# Side-chain requirements of a minibinder against 2-isopropylmalate synthase

Target, 2-isopropylmalate synthase (possibly a single domain): MKFRSQVEPPEPMRGLEVPPEVVAALGGGARPPVTITVNGHSWKSRVAILRGRHLLGLSIANRRAAGVEIGEEVEVELELDTEPRVVAEPPDFARALDDDPLARAAYDDLTQSRKREHVRAVESAKKPETRRRRIEKVIATLRG

Starting binder, 82 residues: SSIDDDIERLEDILLIEGDAKAGYKLFKKIAKKLLKKYKLEPEQLEVLKKYGRKAKKASKARHFSEELIEEIIYVLGNLNDN

The site combined a largely nonpolar patch (target Pro12, Met13, Ala48, Leu50, Leu55 and Gly57) with several arginines. Binder helix 4 lay on this patch, helix 3 beside it, and helix 1 reached toward target Arg31, Arg46 and residues 111–116. All structures were modelled, so every effect on binding is a prediction rather than a measurement.

Mutations always refer to the binder. Each trial was built on, and compared with, the running best, initially the starting design.

## Trial 1

Arg9→Glu replaced a helix 1 residue near the like-charged target Arg114, and Leu79→Phe enlarged a helix 4 residue resting on target Met13. The variant ranked lower. Glu9 hydrogen-bonded to target Ser113 and Phe79 still met Met13, but binder Glu70 and Tyr74 each lost a contact, perhaps because the ring shifted helix 4.

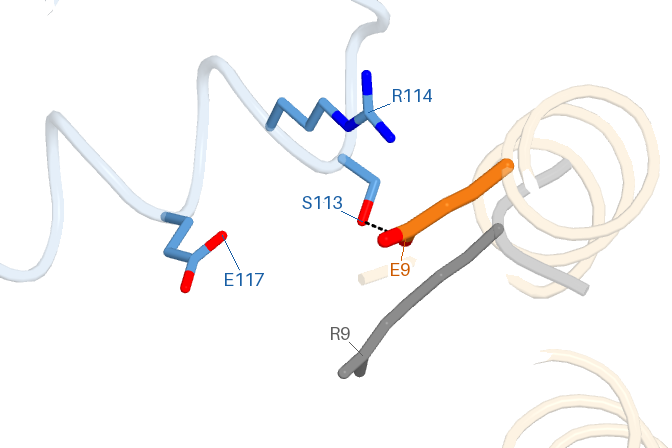
Arg9→Glu near target Ser113, Arg114 and Glu117, with the old side chain gray, the new one orange and target residues blue. Throughout, dashed lines are the polar contacts of just the one model drawn; the description keeps to bonds found in a majority of the models.

## Trial 2

Glu8→Phe (helix 1) and Glu41→Asn (a loop) removed salt-bridge partners of target Arg46 and Arg64. Asn78→Ala and Leu79→Ile altered two helix 4 residues touching target Met13, the asparagine also bonding to the target backbone at Arg14 and Ser59. Predicted affinity fell. The binder could not be placed reliably, plausibly because several polar anchors went at once.

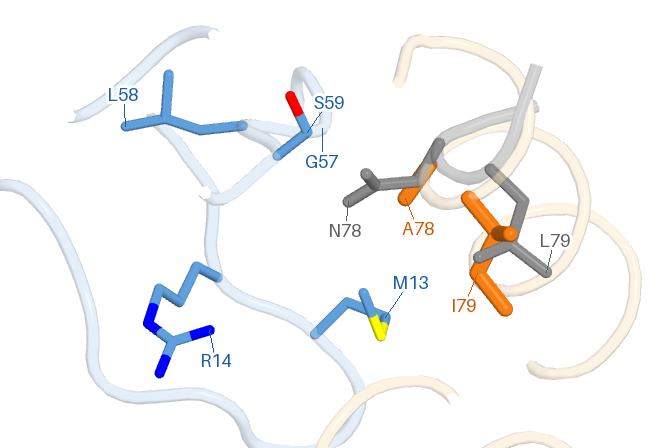
Asn78→Ala and Leu79→Ile with target Met13, Arg14 and Gly57–Ser59.

## Trial 3

Leu15→Arg (helix 1) and Glu46→Arg (helix 3) changed residues without persistent target contacts. The design ranked higher, and both mutations entered the running best. Neither arginine engaged the target steadily, so the contacts left the gain unexplained.

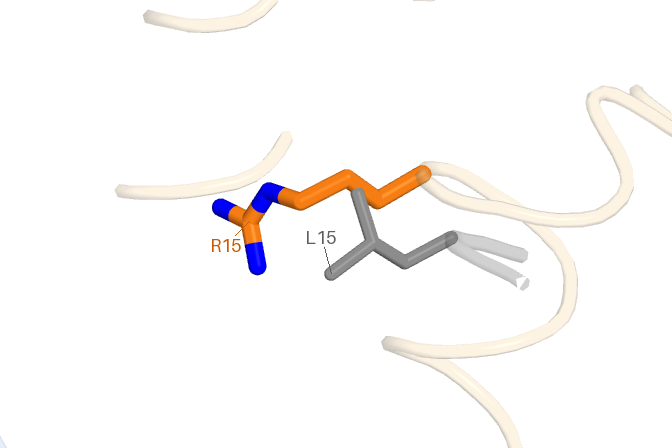
Leu15→Arg, with no target residue near enough to draw.

## Trial 4

Glu70→Phe and Tyr74→Leu both lay in helix 4. Glu70 had touched target Leu50 and bonded to the Arg51 backbone, while Tyr74 covered much of the nonpolar patch and bonded to the Met13 and Arg14 backbone. The variant was predicted to bind far worse. Its position on the target became uncertain, probably because neither replacement side chain could hydrogen-bond and leucine offered less surface than tyrosine.

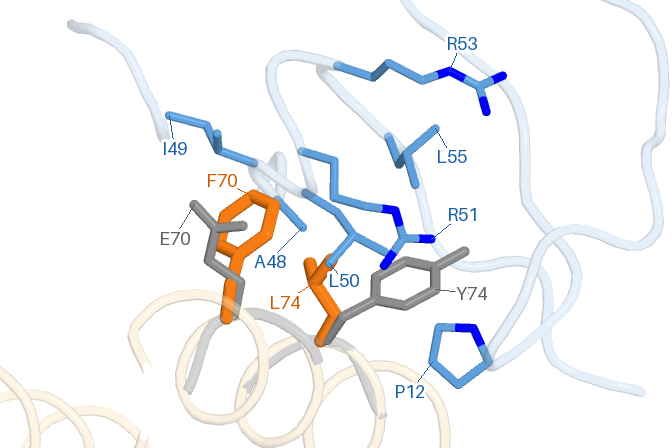
Tyr74→Leu and Glu70→Phe, overlaid on the earlier pose, near target Pro12, Ala48–Arg51 and Leu55.

## Trial 5

Ser1→His changed the N-terminus, which had no lasting contact, and Lys50→Tyr removed a helix 3 salt bridge to target Glu11. Predicted affinity fell sharply. No dependable pose emerged; the lost charge pair may have contributed, although it need not explain so large a drop.

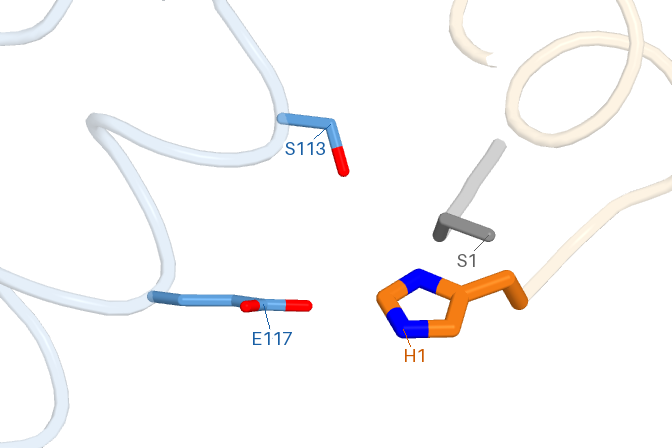
Ser1→His near target Ser113 and Glu117.

## Trial 6

Asp5→His altered a helix 1 residue lying against target Ser113, and Leu79→Asp put a charge where leucine had met target Met13. This pair ranked worse. His5 only grazed target Arg116 and Arg120, Asp79 held no contact, and binder Val47, Tyr51 and Glu70 lost packing. A carboxylate probably suited the methionine poorly, and new polar contacts from helix 1 did not compensate.

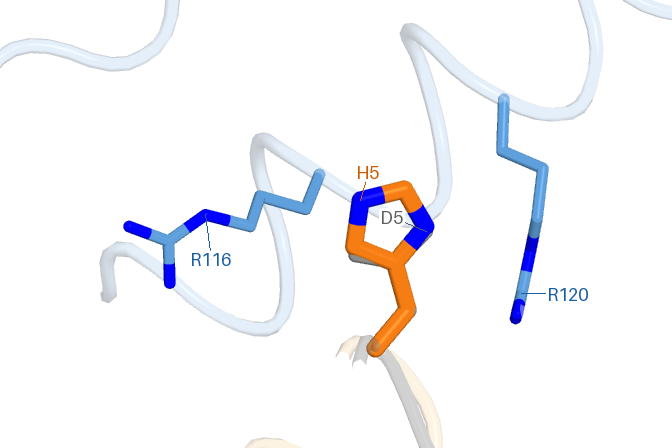
Asp5→His near target Arg116 and Arg120, with the old binder overlaid on the new pose.

## Trial 7

Ser1→Ile changed the free N-terminus, while Glu43→Val (helix 3) and Glu71→Val (helix 4) removed salt bridges to target Arg14 and Arg51. Asn78→Gln lengthened the amide bonded to the target backbone. The set was expected to reduce affinity. Ile1 reached target Arg120 and Val71 still touched Leu50, but Val43 disengaged and Gln78 missed the Ser59 backbone. Binder residues 51, 71 and 74 all left target Pro12, suggesting a looser fit on the patch.

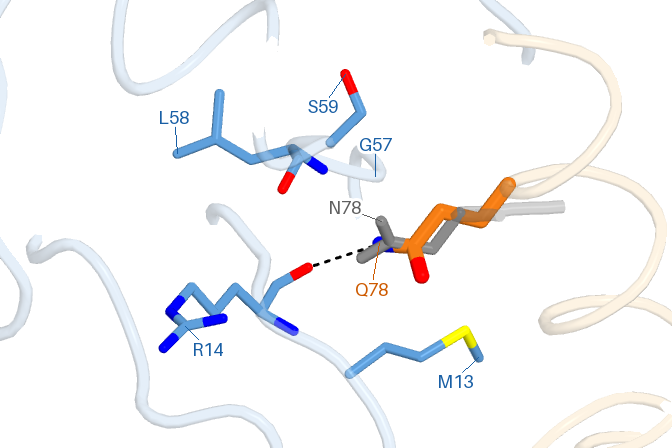
Asn78→Gln with target Met13, Arg14 and Gly57–Ser59.

## Trial 8

In helix 3, Gln44→Glu charged a residue resting on target Ile60, and Val47→Ala trimmed one touching target Met13. Predicted affinity rose, and the running best took both mutations. Glu44 stayed on Ile60 and Ala47 only brushed Met13, while the binder's terminal Asn82 gained hydrogen bonds to target Ser59 and the Ala61 backbone. The smaller side chain may have let the binder settle differently, or the added acid may have suited the arginine-rich surroundings.

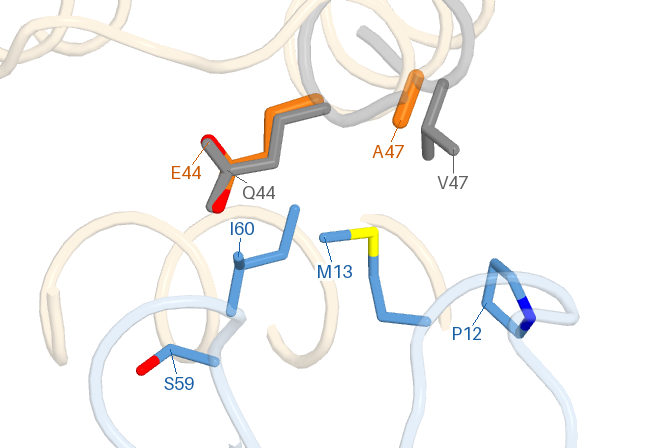
Gln44→Glu and Val47→Ala with target Pro12, Met13, Ser59 and Ile60.

## Trial 9

Helix 1 received Asp4→Glu, at an unengaged position, and Asp5→Tyr and Glu11→Gln, at salt bridges to target Arg116 and Arg31. Glu70→Arg reversed the charge beside target Leu50 and Arg51. The variant ranked lower. Glu4 and Gln11 held no contacts, Tyr5 and Arg70 made only marginal ones, and binder Glu67 lost target Arg51. Repulsion between Arg70 and that arginine was one likely cause.

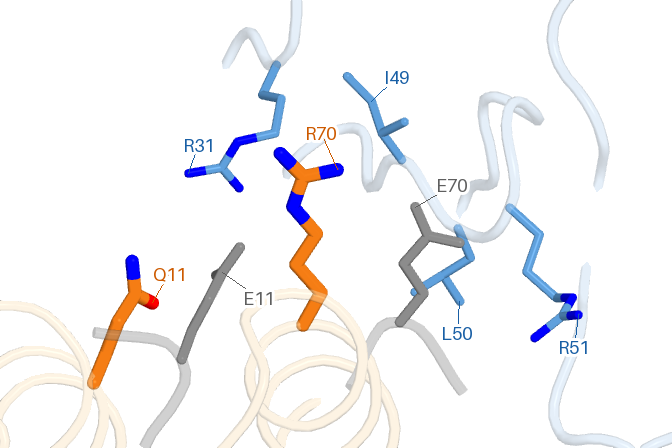
Glu70→Arg and Glu11→Gln with target Arg31 and Ile49–Arg51.

## Trial 10

Glu43→Asp shortened the helix 3 acid that met target Arg14 and Ile60, and Asn82→Gln lengthened the terminal amide bonded to target Ser59 and Ala61. The design was predicted to bind worse. Asp43 lost its partners and Gln82 scarcely reached its own. Both mutations preserved the functional group, so side-chain length probably mattered at one or both positions.

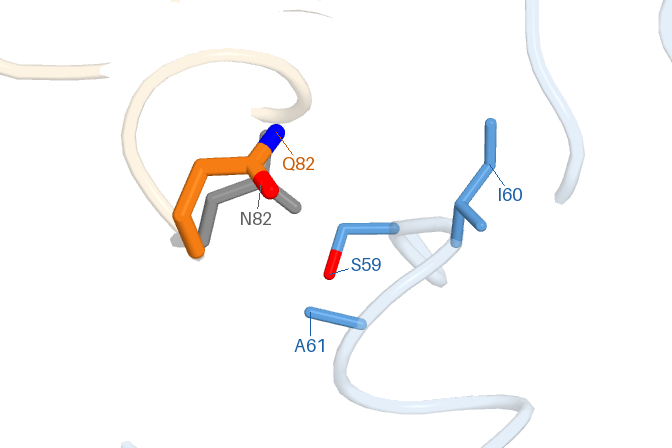
Asn82→Gln with target Ser59, Ile60 and Ala61.

## Trial 11

Glu44→Met (helix 3) replaced the acid on target Ile60, and Glu70→Ala (helix 4) truncated the one at target Leu50 and Arg51. A large fall in predicted affinity followed. Met44 left Ile60 and skimmed target Pro10 and Arg14, while Ala70 lost the backbone hydrogen bond. Binder Glu43, Lys50 and Glu67 also shed contacts, suggesting that the disturbance spread along both helices.

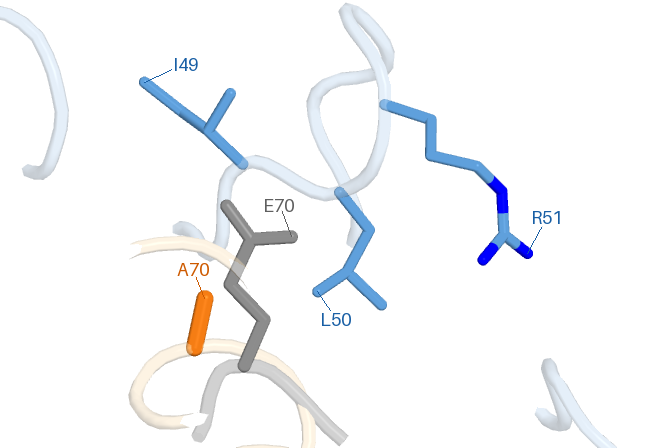
Glu70→Ala with target Ile49, Leu50 and Arg51.

## Trial 12

Glu44→Lys reversed the charge at target Ile60, and Asp81→Met replaced a helix 4 residue hydrogen-bonded to target Ser45 and, through its backbone, Asn62. The variant ranked far lower. Its docking was unresolved. Methionine could not reproduce the carboxylate's bond to serine, and lysine may have been unwelcome near the target's arginines.

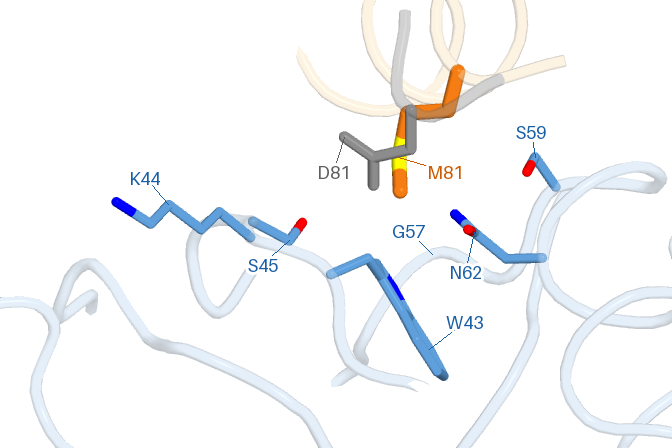
Asp81→Met with target Trp43–Ser45, Gly57, Ser59 and Asn62.

## Trial 13

Arg9→Tyr and Glu17→Tyr changed two helix 1 neighbours of target Arg114, the glutamate being its salt-bridge partner. Lys50→His altered the partner of target Glu11, and Leu79→Ile reshaped the contact with target Met13. Together they were expected to reduce affinity. Tyr9 lay against Arg114, but both salt bridges disappeared and Ile79 hardly met Met13. These losses probably outweighed any relief of repulsion at position 9.

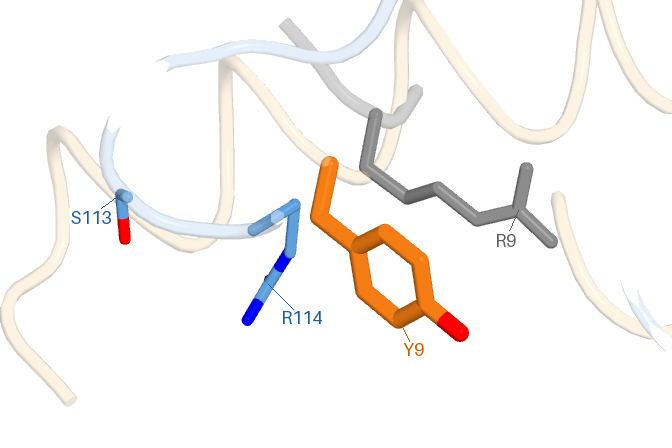
Arg9→Tyr with target Ser113 and Arg114.

## Trial 14

Glu41→Asp shortened the loop residue contacting target Ile60 and Arg64, and Glu67→Gln neutralized a helix 4 partner of target Arg51. The ranking was essentially unchanged, and the running best was kept. Asp41 preserved both contacts, while Gln67 touched Arg51 without a salt bridge. That bridge appeared dispensable, perhaps because binder Glu71 paired with the same arginine.

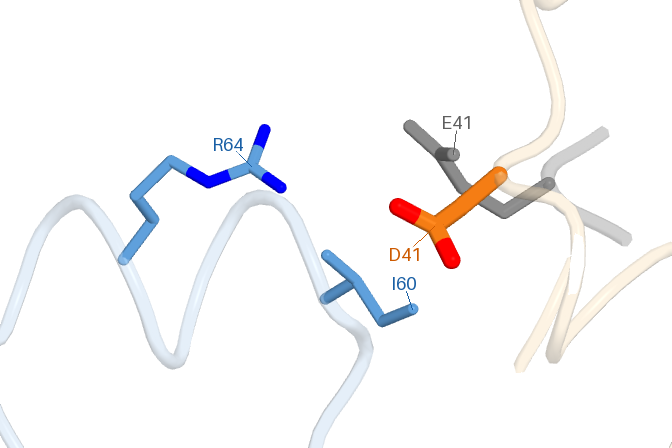
Glu41→Asp with target Ile60 and Arg64.

## Trial 15

Asp5→Met (helix 1) and Glu43→Ser (helix 3) removed salt bridges to target Arg116 and Arg14. Predicted affinity held about level, so neither mutation was adopted. Met5 lay against Arg116, Ser43 grazed target Ile60, and binder Glu8 paired with target Arg46. The lost bridges may have contributed little, or the new one may have offset them.

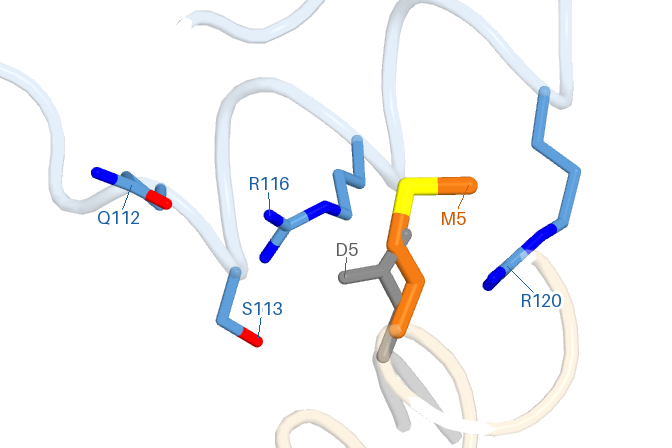
Asp5→Met with target Gln112, Ser113, Arg116 and Arg120.

## Trial 16

Glu8→Ser and Asp12→Phe replaced helix 1 acids lightly touching target Thr111, and Glu11→Phe replaced the partner of target Arg31. Leu79→Ser shrank the residue on target Met13. The design was predicted to bind much worse. Ser8 and Phe12 held no contacts, and Phe11 and Ser79 kept only faint ones. Removing three acids while weakening the nonpolar packing offered a plausible explanation.

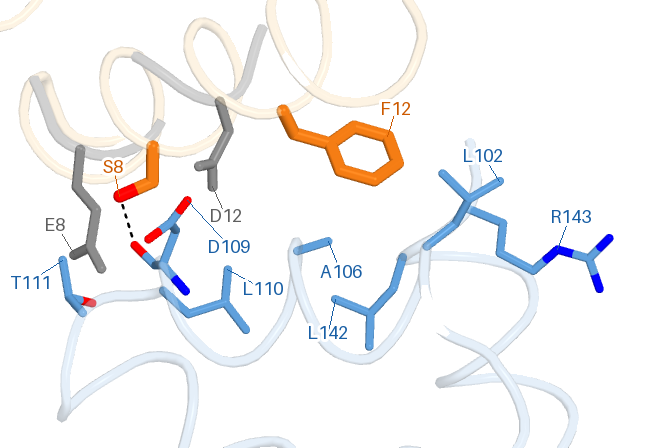
Glu8→Ser and Asp12→Phe with target Leu102, Ala106, Asp109–Thr111, Leu142 and Arg143.

## Trial 17

Asp5→Ser and Glu43→Pro again replaced the partners of target Arg116 and Arg14. The variant ranked about the same and was set aside. Ser5 and Pro43 merely brushed target Ser113 and Ile60, and binder Glu8 again paired with target Arg46. Proline may have been tolerated because position 43 lay near the start of helix 3.

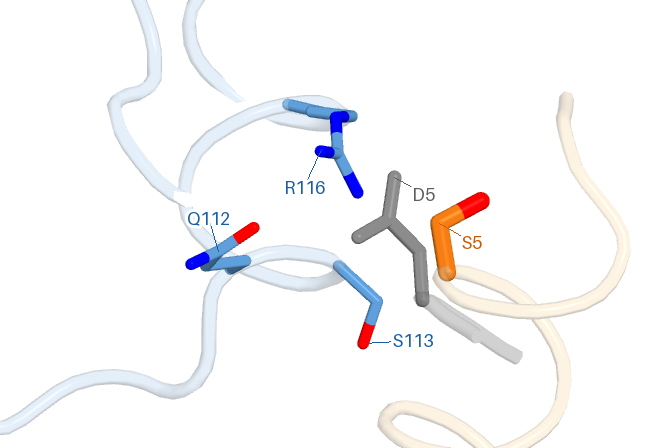
Asp5→Ser with target Gln112, Ser113 and Arg116.

## Trial 18

Glu11→Trp replaced the helix 1 salt bridge to target Arg31. Asp6→Gln (helix 1), Leu35→Lys (helix 2) and His63→Tyr (a loop) changed residues without steady target contacts. The set was expected to enhance affinity, and all four mutations joined the running best. Only Trp11 engaged the target, lying against Arg31, while binder Glu8 paired with Arg31 and Asp4 with target Arg46. A broad indole can pack favorably on arginine, and here a neighbouring acid took over the charge pairing, but tryptophan's contribution was not isolated.

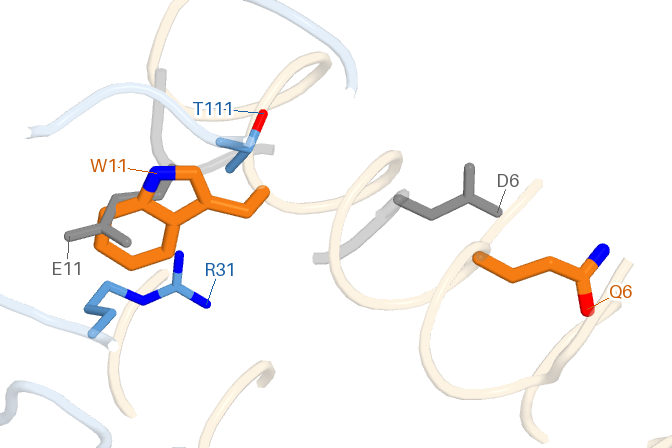
Glu11→Trp and Asp6→Gln with target Arg31 and Thr111.

## Trial 19

Glu44→Lys reversed the charge at target Ile60. In helix 4, Glu67→Asp, Glu70→Arg and Glu71→Asp changed all three acids contacting target Arg51. Predicted affinity fell steeply. The model found no reliable placement, possibly because two acids lost reach while two positive charges were added against an arginine-rich surface.

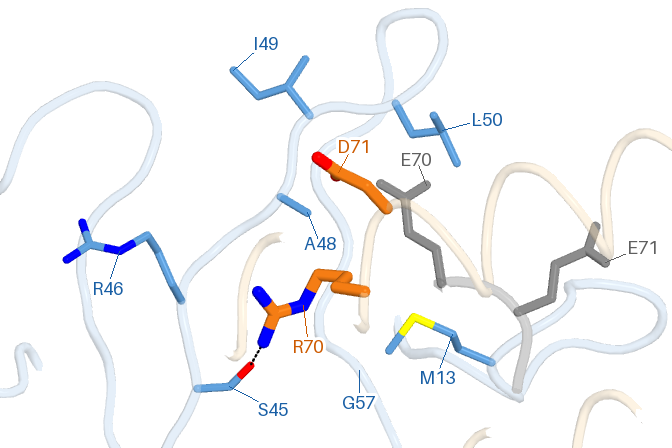
Glu70→Arg and Glu71→Asp with target Met13, Ser45, Arg46, Ala48–Leu50 and Gly57.

## The resulting design

The best design overall came from trial 18 and also carried the mutations of trials 3 and 8. It ranked far higher than the start, and its interface was predicted with confidence.

Final binder: SSIDDQIERLWDILRIEGDAKAGYKLFKKIAKKLKKKYKLEPEELRALKKYGRKAKKASKARYFSEELIEEIIYVLGNLNDN

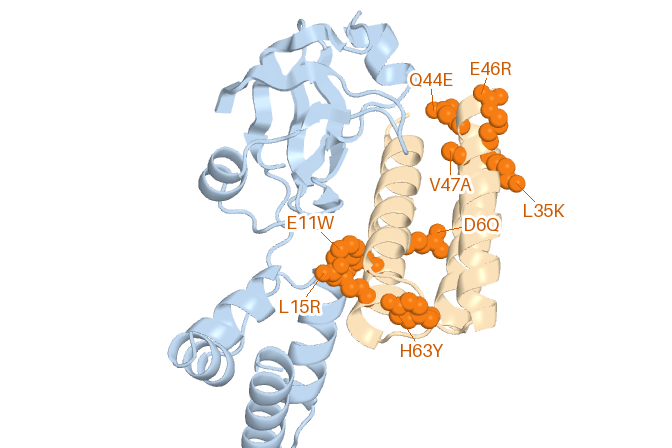
The final complex, with the target pale blue, the binder pale orange and side chains differing from the start as orange spheres.

## What the predictions favor

Because every trial combined mutations, these preferences were inferred from patterns. Helix 4 carried most of the modelled interface. The predictions favored an aromatic hydrogen-bond donor, Tyr74, across the target's nonpolar patch, with aliphatic Val75 and Leu79 against target Met13. Short polar side chains (Asn78, Asp81 and Asn82) secured the target's Arg14 backbone, Ser45, Ser59 and Ala61.

Around this core, they favored glutamates at binder positions 70 and 71 beside target Leu50 and Arg51, glutamate at 44 on target Ile60 together with alanine at 47, and either acid at 41 for target Arg64. In helix 1, the preferred arrangement placed Trp11 on target Arg31, with Asp4 and Glu8 pairing with the nearby arginines. Binder positions 5, 43 and 67 tolerated some neutral replacements.

Changes to avoid, on these predictions, were positive charge at binder position 44 or 70, longer amides at 78 or 82, loss of Tyr74 or Asp81, and replacement of Leu79, which ranked lower in every combination tried.